A minibinder against a STAS/SEC14 domain-containing protein

The target was a STAS/SEC14 domain-containing protein from Labilibaculum.

Target sequence: MPDIYRYSILKDIGLIIQYHQNNITKNKMQQLKSDIINDKDFDPKFGFIVDLRNANINLTEDELLEYGNWVKENVKLKGLMRLVLLTSTPDHVAKTILFTLNENISPLQYKTFSTVEASIRWLNIDNCHLDYVTRAIEKLFVD

Starting binder: MESKKEIAKRMLKEKKGMTWDDFFEMGKELLKDKYSDEFLDEFFKGVRGMDKEKVLNFILKKLNN

Modelled complex:
Amino acid sequence: MPDIYRYSILKDIGLIIQYHQNNITKNKMQQLKSDIINDKDFDPKFGFIVDLRNANINLTEDELLEYGNWVKENVKLKGLMRLVLLTSTPDHVAKTILFTLNENISPLQYKTFSTVEASIRWLNIDNCHLDYVTRAIEKLFVD
Amino acid sequence: MESKKEIAKRMLKEKKGMTWDDFFEMGKELLKDKYSDEFLDEFFKGVRGMDKEKVLNFILKKLNN
């Protein structure tokens, strides 16, 4: 399976979705986040879902800290965000929590969920958009 | 007082009949010397609803490191 780093901005519902498959490394994640925050449709008031369910988080603890510091300096200064880390394995949960506990500065909360429904509920996106969001994430598979 | 080895064996044997609350308490007891209370609270909230065998195998791997 190939490594995937893709995103889409769903302006009509105020949601940014980001999808990963296979290996995630620090440098490629930094580049993707840079692309997102520089996108003409980026809005810091939008909710954010990072779909990690099919990913291997290939960062050491030091690299997670470095990435978190980079996000603090480069992404959070663009605005306040609620960000969902969408997970499917205990390793995903452990690493995302290690990341979020090292990010003790932002008024925005990171939350880890295992379903799209729980994710959009926490982001205050009406559940009527569940199928829309699910299909939008699926399009990032390029299956 | 039940040893960590005995806790882990009981969790492996009884996971299907165990409530998530019991599973959480036993899992936190296994890891309390390695991780902060804050991490453990968030970790077990995050794995709630996953396959208990997968979660337990992950915990056991962390105990051996």

All structures were predicted, and every statement about binding was computed from their interfaces rather than measured.

The first candidate gave the binder arginine in place of Glu38, tyrosine in place of Glu42, glutamate in place of Met50 and glutamine in place of Phe58. On the target, the two original glutamates had touched Leu101 and Ile97 respectively, the methionine Ser88, Thr89 and Pro90, and the phenylalanine Pro90, Asp91 and Ala94. The predicted effect on affinity was strongly detrimental, and the starting design remained the running best. No reliable binding arrangement emerged, perhaps because polar groups made a poor cover for the target's proline.

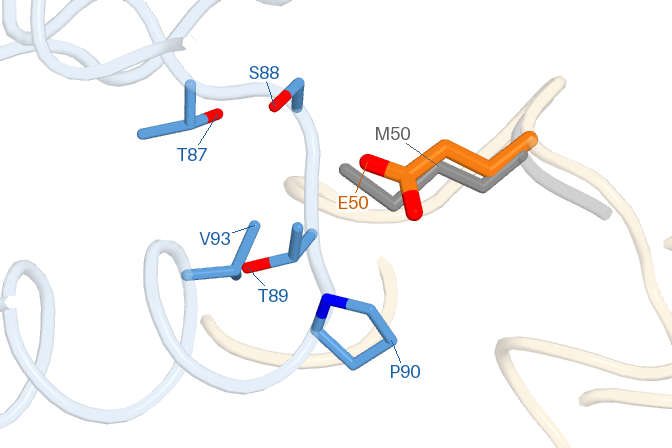
Glutamate in place of Met50, overlaid on the earlier pose near target Ser88, Thr89 and Pro90, with the old side chain gray, the new one orange and target residues blue. Only one of the repeated predictions is pictured each time, with dashes for its possible hydrogen bonds; the text goes by what most predictions agree on, which may be fewer bonds.

The second candidate had threonine in place of Glu38, leucine in place of Phe39, glutamine in place of Glu42 and methionine in place of Phe58. Phe39, in the binder's third helix, had rested on target Ala94, Ile97 and Leu101. Here the replacements sharply lowered predicted binding. The binder's placement became uncertain. Losing two aromatic rings may have left a nonpolar surface underfilled, although no single replacement could be blamed.

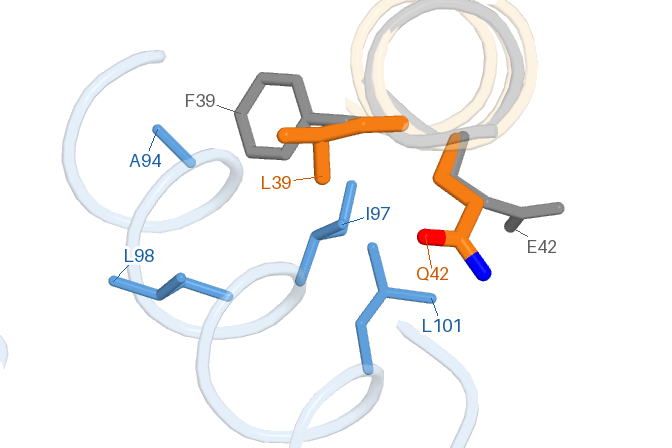
Leucine in place of Phe39 and glutamine in place of Glu42, overlaid on the earlier pose near target Ala94, Ile97 and Leu101.

The third candidate had histidine in place of Glu38, tryptophan in place of Phe39, glutamine in place of Phe43 and valine in place of Gly46, all in the third helix. The binder's Phe43 had covered target Pro90, Val93 and Ala94, while its Gly46 had grazed that valine. Relative to the running best, this was a much poorer predicted binder. It found no convincing position, possibly because it added bulk at close contacts while making a nonpolar one polar.

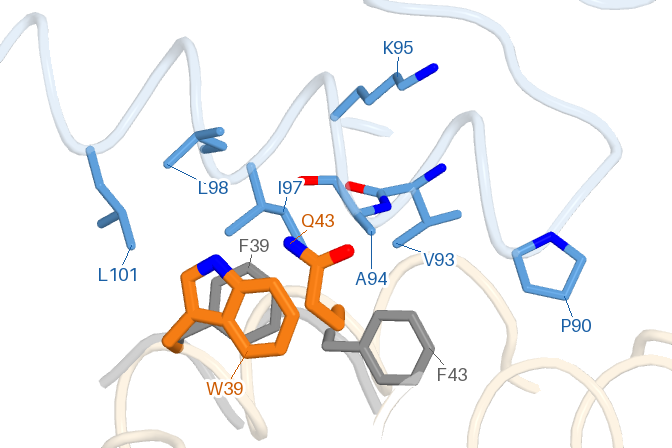
Tryptophan in place of Phe39 and glutamine in place of Phe43, overlaid on the earlier pose near target Pro90, Ala94 and Ile97.

The fourth candidate had phenylalanine in place of Glu38, isoleucine in place of both Glu42 and Met50, and tyrosine in place of Gly46. The old residues had met the target at points from Ser88 to Leu101. In terms of predicted binding, this was a long step backward. The complex was poorly defined, suggesting that extra hydrophobic bulk was no substitute for matching shape.

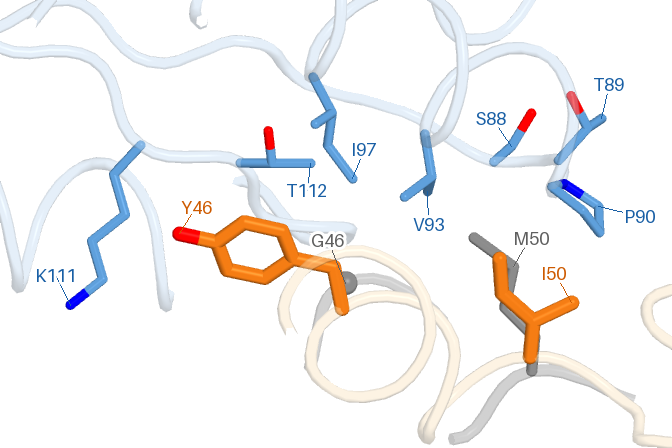
Isoleucine in place of Met50 and tyrosine in place of Gly46, with target Pro90, Val93 and Lys111.

The fifth candidate had leucine in place of both Phe39 and Phe43, and lysine in place of Met50. The rings had lain along the target's helical surface, and the methionine against the adjoining loop. The expected effect on affinity was severely detrimental. No dependable contacts could be assigned; the smaller leucines, the new charge or both may have been responsible.

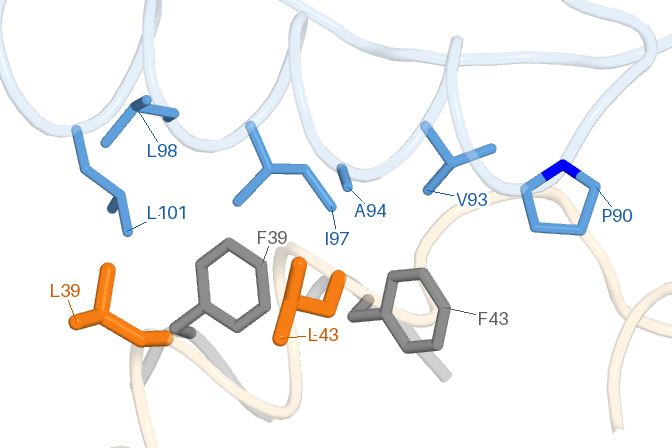
Leucine in place of both Phe39 and Phe43, overlaid on the earlier pose near target Val93, Ala94 and Ile97.

The sixth candidate had only isoleucine in place of Phe43, the ring over target Pro90, Val93 and Ala94. Here one replacement greatly lowered computed binding. It was enough to leave the binder without a settled position. Since isoleucine is also hydrophobic, the site probably depended on the reach and flat face of phenylalanine.

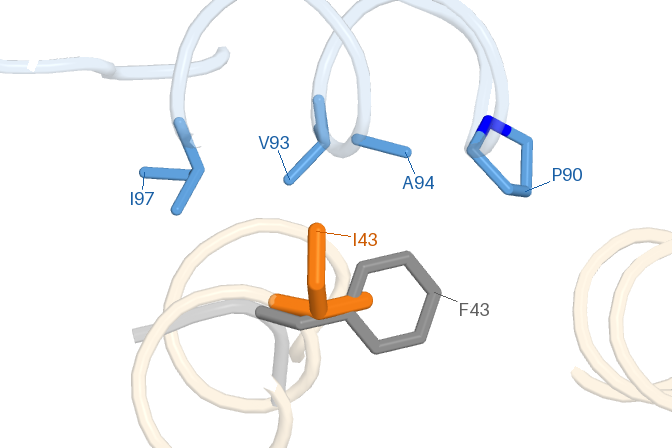
Isoleucine in place of Phe43, with target Pro90, Val93 and Ala94.

The seventh candidate had leucine in place of Met50, the binder loop residue against target Ser88, Thr89 and Pro90. Relative to the running best, it was a better predicted binder, and it was carried forward. Leucine kept those contacts and added target Ser114, which also gained a hydrogen bond from the backbone of binder Gly46. Binder Phe58 lost touch with target Ala94. The more compact, less flexible leucine may have let the neighboring backbone settle against the target.

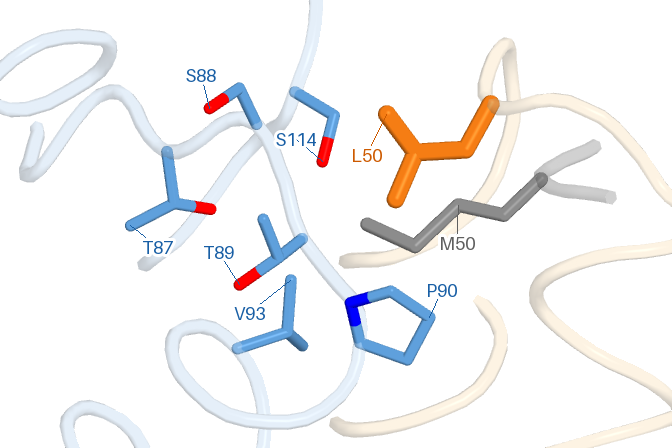
Leucine in place of Met50, with target Ser88, Thr89, Pro90 and Ser114.

The eighth candidate had glutamate in place of Asp37, a third-helix residue with no lasting target contact. In terms of modelled binding, it was neither a clear gain nor a loss, and it was not retained. The glutamate also stayed out of the interface, where keeping the same charge presumably changed little.

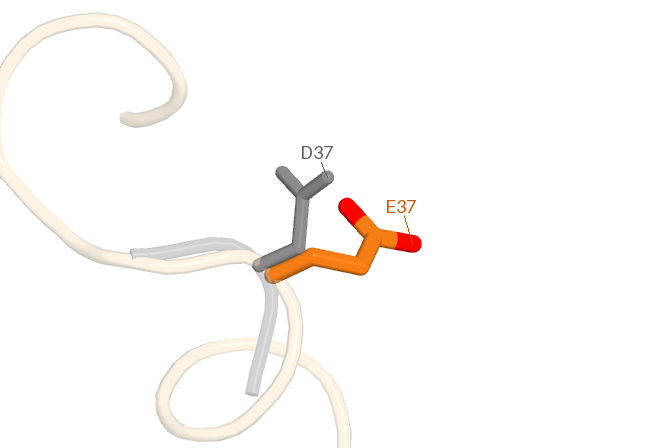
Glutamate in place of Asp37, with no target residue near enough to show.

The ninth candidate had tryptophan in place of Phe43, isoleucine in place of Val47, histidine in place of Arg48 and valine in place of Leu50. Like binder Phe43, Val47 had pressed on target Pro90 and Val93, whereas the arginine had only brushed target Ser114 and Thr115. The predicted effect on affinity was heavily detrimental. No trustworthy arrangement remained, plausibly because three closely fitted side chains changed size together.

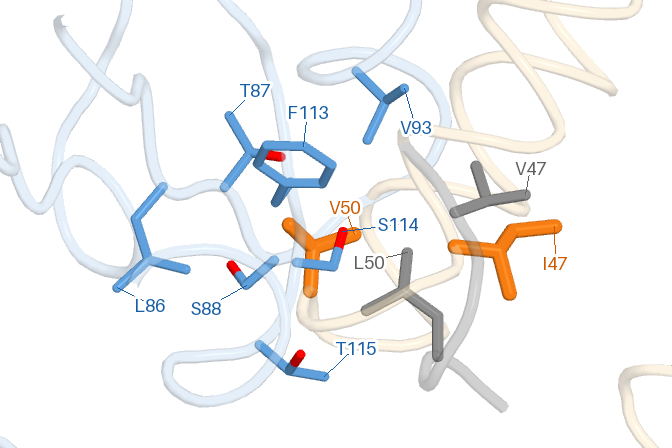
Valine in place of Leu50 and isoleucine in place of Val47, overlaid on the earlier pose near target Ser88, Val93 and Ser114.

The tenth candidate had leucine in place of Phe39, aspartate in place of Phe43, arginine in place of Val47 and tryptophan in place of Arg48. The first three positions had together covered target Pro90, Val93, Ala94, Ile97, Leu98 and Leu101. Here expected binding fell steeply. The binder could not be placed with any certainty, consistent with the cost of burying charges against a nonpolar patch.

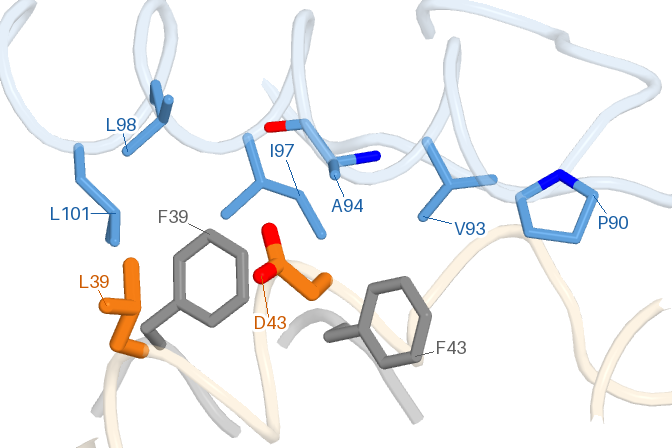
Leucine in place of Phe39 and aspartate in place of Phe43, overlaid on the earlier pose near target Val93, Ala94 and Ile97.

The eleventh candidate had histidine in place of Arg48, arginine in place of Gly49 and tyrosine in place of Lys54. Both loop residues had skimmed target Thr115, and the lysine, in the fourth helix, had just reached target Pro90. Relative to the running best, this was a far poorer binder in the predictions. The new loop residues made no steady target contact, although the tyrosine lay against target Thr89 and Pro90. The contacts hardly explained so large a loss; the loop may have needed glycine's backbone freedom.

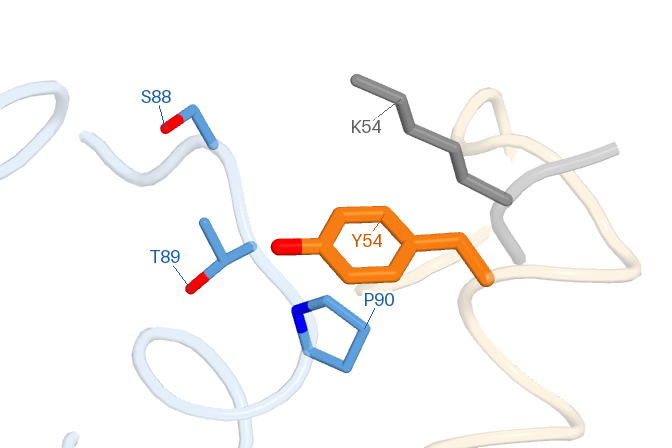
Tyrosine in place of Lys54, with target Ser88, Thr89 and Pro90.

The twelfth candidate had lysine in place of Glu42 and glutamate in place of both Lys45 and Arg48. In the running best, binder Glu42 had touched target Ile97 and formed a salt bridge with target Lys111, while binder Lys45 had grazed target Phe113. In terms of predicted binding, this was an improvement, and all three replacements were kept. The salt bridge passed along the third helix to Glu45, which also lay against target Phe113. Binder Lys42 touched target Ile97 and Leu101, and binder Glu48 remained peripheral. Elsewhere, binder Val55 met target Pro90 and binder Phe58 regained target Ala94. Position 45 may have offered a better approach to the target's lysine, though that replacement was not tested alone.

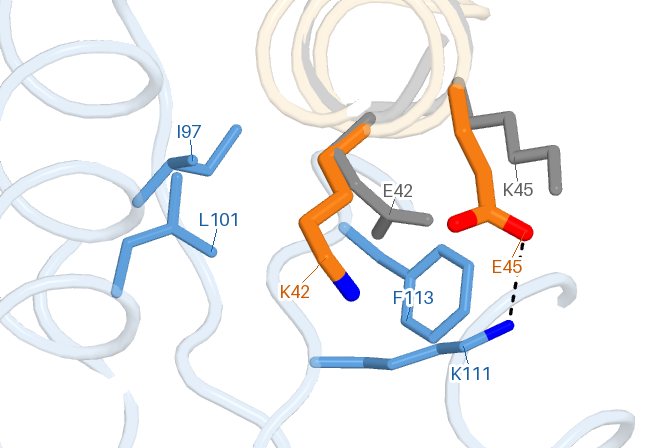
Lysine in place of Glu42 and glutamate in place of Lys45, with target Ile97, Leu101, Lys111 and Phe113.

The thirteenth candidate had glutamate in place of Lys42, arginine in place of Glu45, histidine in place of Leu50 and tryptophan in place of Phe58. The old residues had supplied the salt bridge and part of the cover for target Pro90. The computed effect on affinity was strongly detrimental. Binder Glu42 paired with target Lys111 again, but the arginine brought a like charge close to that lysine. The histidine hydrogen-bonded to target Ser114 while leaving Pro90, and the tryptophan lost target Asp91. Repulsion and poorer packing probably outweighed the new hydrogen bond.

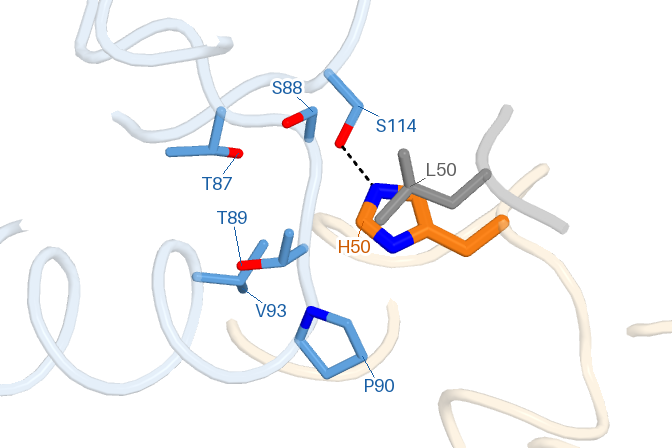
Histidine in place of Leu50, with target Ser88, Thr89, Pro90 and Ser114.

The fourteenth candidate had aspartate in place of Met26, alanine in place of Val47 and glutamate in place of Lys54. The methionine, in the second helix, had no steady target contact; the valine had rested on target Pro90 and Val93, and the lysine had brushed that proline. Here predicted binding held roughly steady, and the running best was unchanged. The alanine only grazed target Val93 and Ser114, while the glutamate settled on target Pro90, so a gain may have offset a loss.

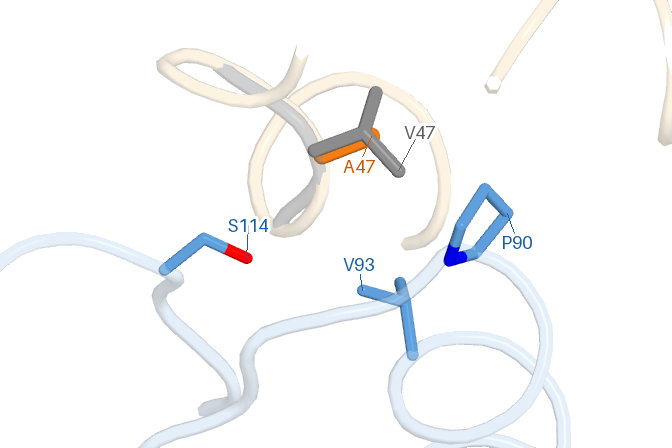
Alanine in place of Val47, with target Pro90, Val93 and Ser114.

The fifteenth candidate had alanine in place of Val55, a fourth-helix residue lying against target Pro90. Relative to the running best, it was a poorer predicted binder. Alanine scarcely reached the proline, suggesting that valine's extra carbons had provided useful packing.

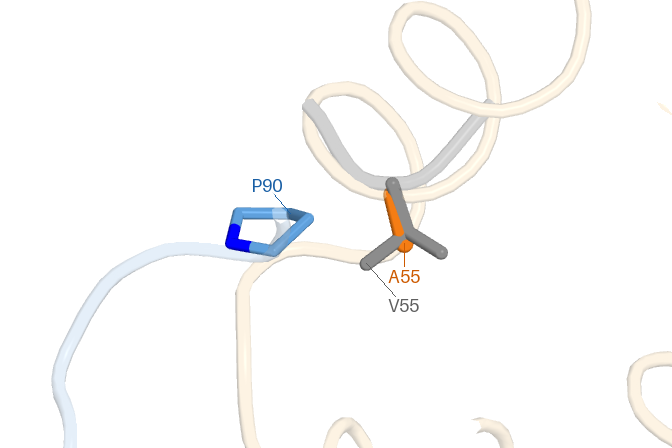
Alanine in place of Val55, with target Pro90.

The sixteenth candidate had glutamate in place of Phe24, together with aspartate in place of Met26, alanine in place of Val47 and glutamate in place of Lys54. Phe24, in the binder's second helix, had made no lasting target contact. In terms of expected binding, this was an improvement, and all four replacements entered the running best. Binder Glu24 stayed out of the interface, and the other three behaved as in the fourteenth candidate. That comparison pointed to Glu24 as the difference, at least in this combination. The contacts did not explain it, though an effect on the binder's charge or fold was possible.

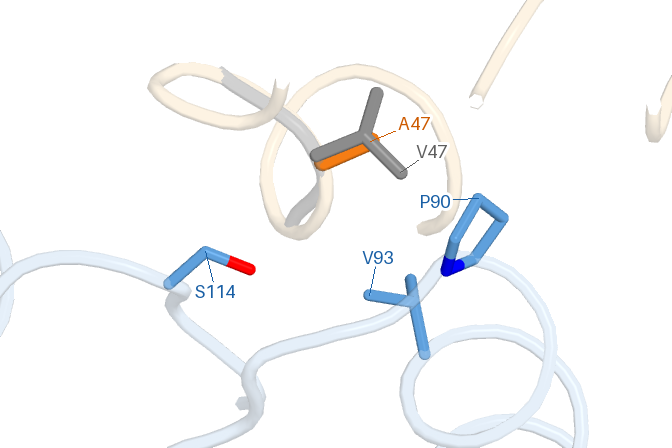
Alanine in place of Val47, shown beside target Pro90, Val93 and Ser114.

The seventeenth candidate had isoleucine in place of each of Leu30, Leu56 and Leu60, residues of the second and fourth helices without steady target contacts. The predicted effect on affinity was severely detrimental. The complex lost its well-defined arrangement. Isoleucine branches nearer the backbone than leucine and may have disturbed the helices that supported the binding face.

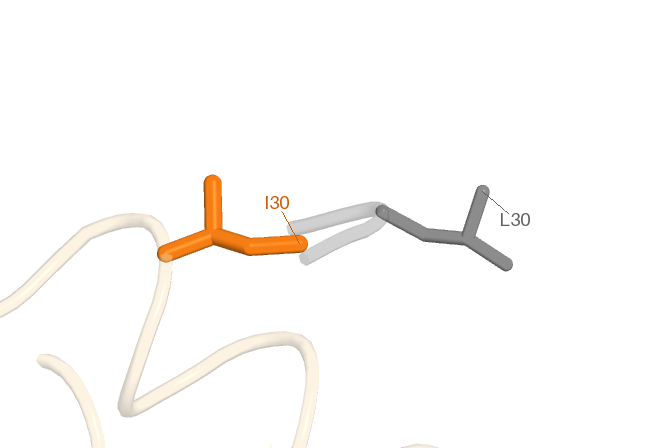
Isoleucine in place of Leu30, overlaid on the earlier pose, with no target residue near enough to show.

The best design overall was the sixteenth candidate, with a confidently modelled interface and far better predicted binding than the start. It carried Glu24, Asp26, Lys42, Glu45, Ala47, Glu48, Leu50 and Glu54 as replacements.

Final binder: MESKKEIAKRMLKEKKGMTWDDFEEDGKELLKDKYSDEFLDKFFEGAEGLDKEEVLNFILKKLNN

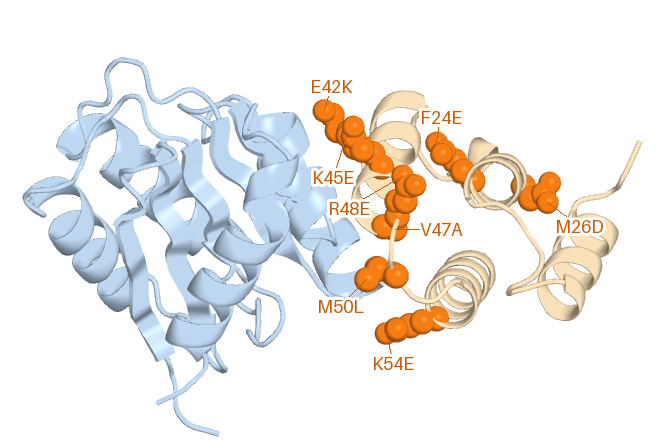
The whole final complex, with the target pale blue, the binder pale orange and side chains that differ from the start as orange spheres.

The predictions favored a closely fitted nonpolar cover for the target's helical surface from Pro90 to Leu101. On the binder, this meant phenylalanine at 39, 43 and 58, leucine at 50 and valine at 55, with single replacements supporting the choices at 43, 50 and 55. Binder Glu38 and Lys42 lined the edge of this patch. The favored designs also had glutamate at 45, paired with target Lys111, and glycine at 46, its backbone hydrogen-bonded to target Ser114. The predictions argued against isoleucine at binder position 43 and a shorter side chain at 55. Less directly, from grouped replacements, they argued against polar residues in place of the central nonpolar ones, bulk at 46 or 49, arginine at 45, and isoleucine in place of the supporting leucines.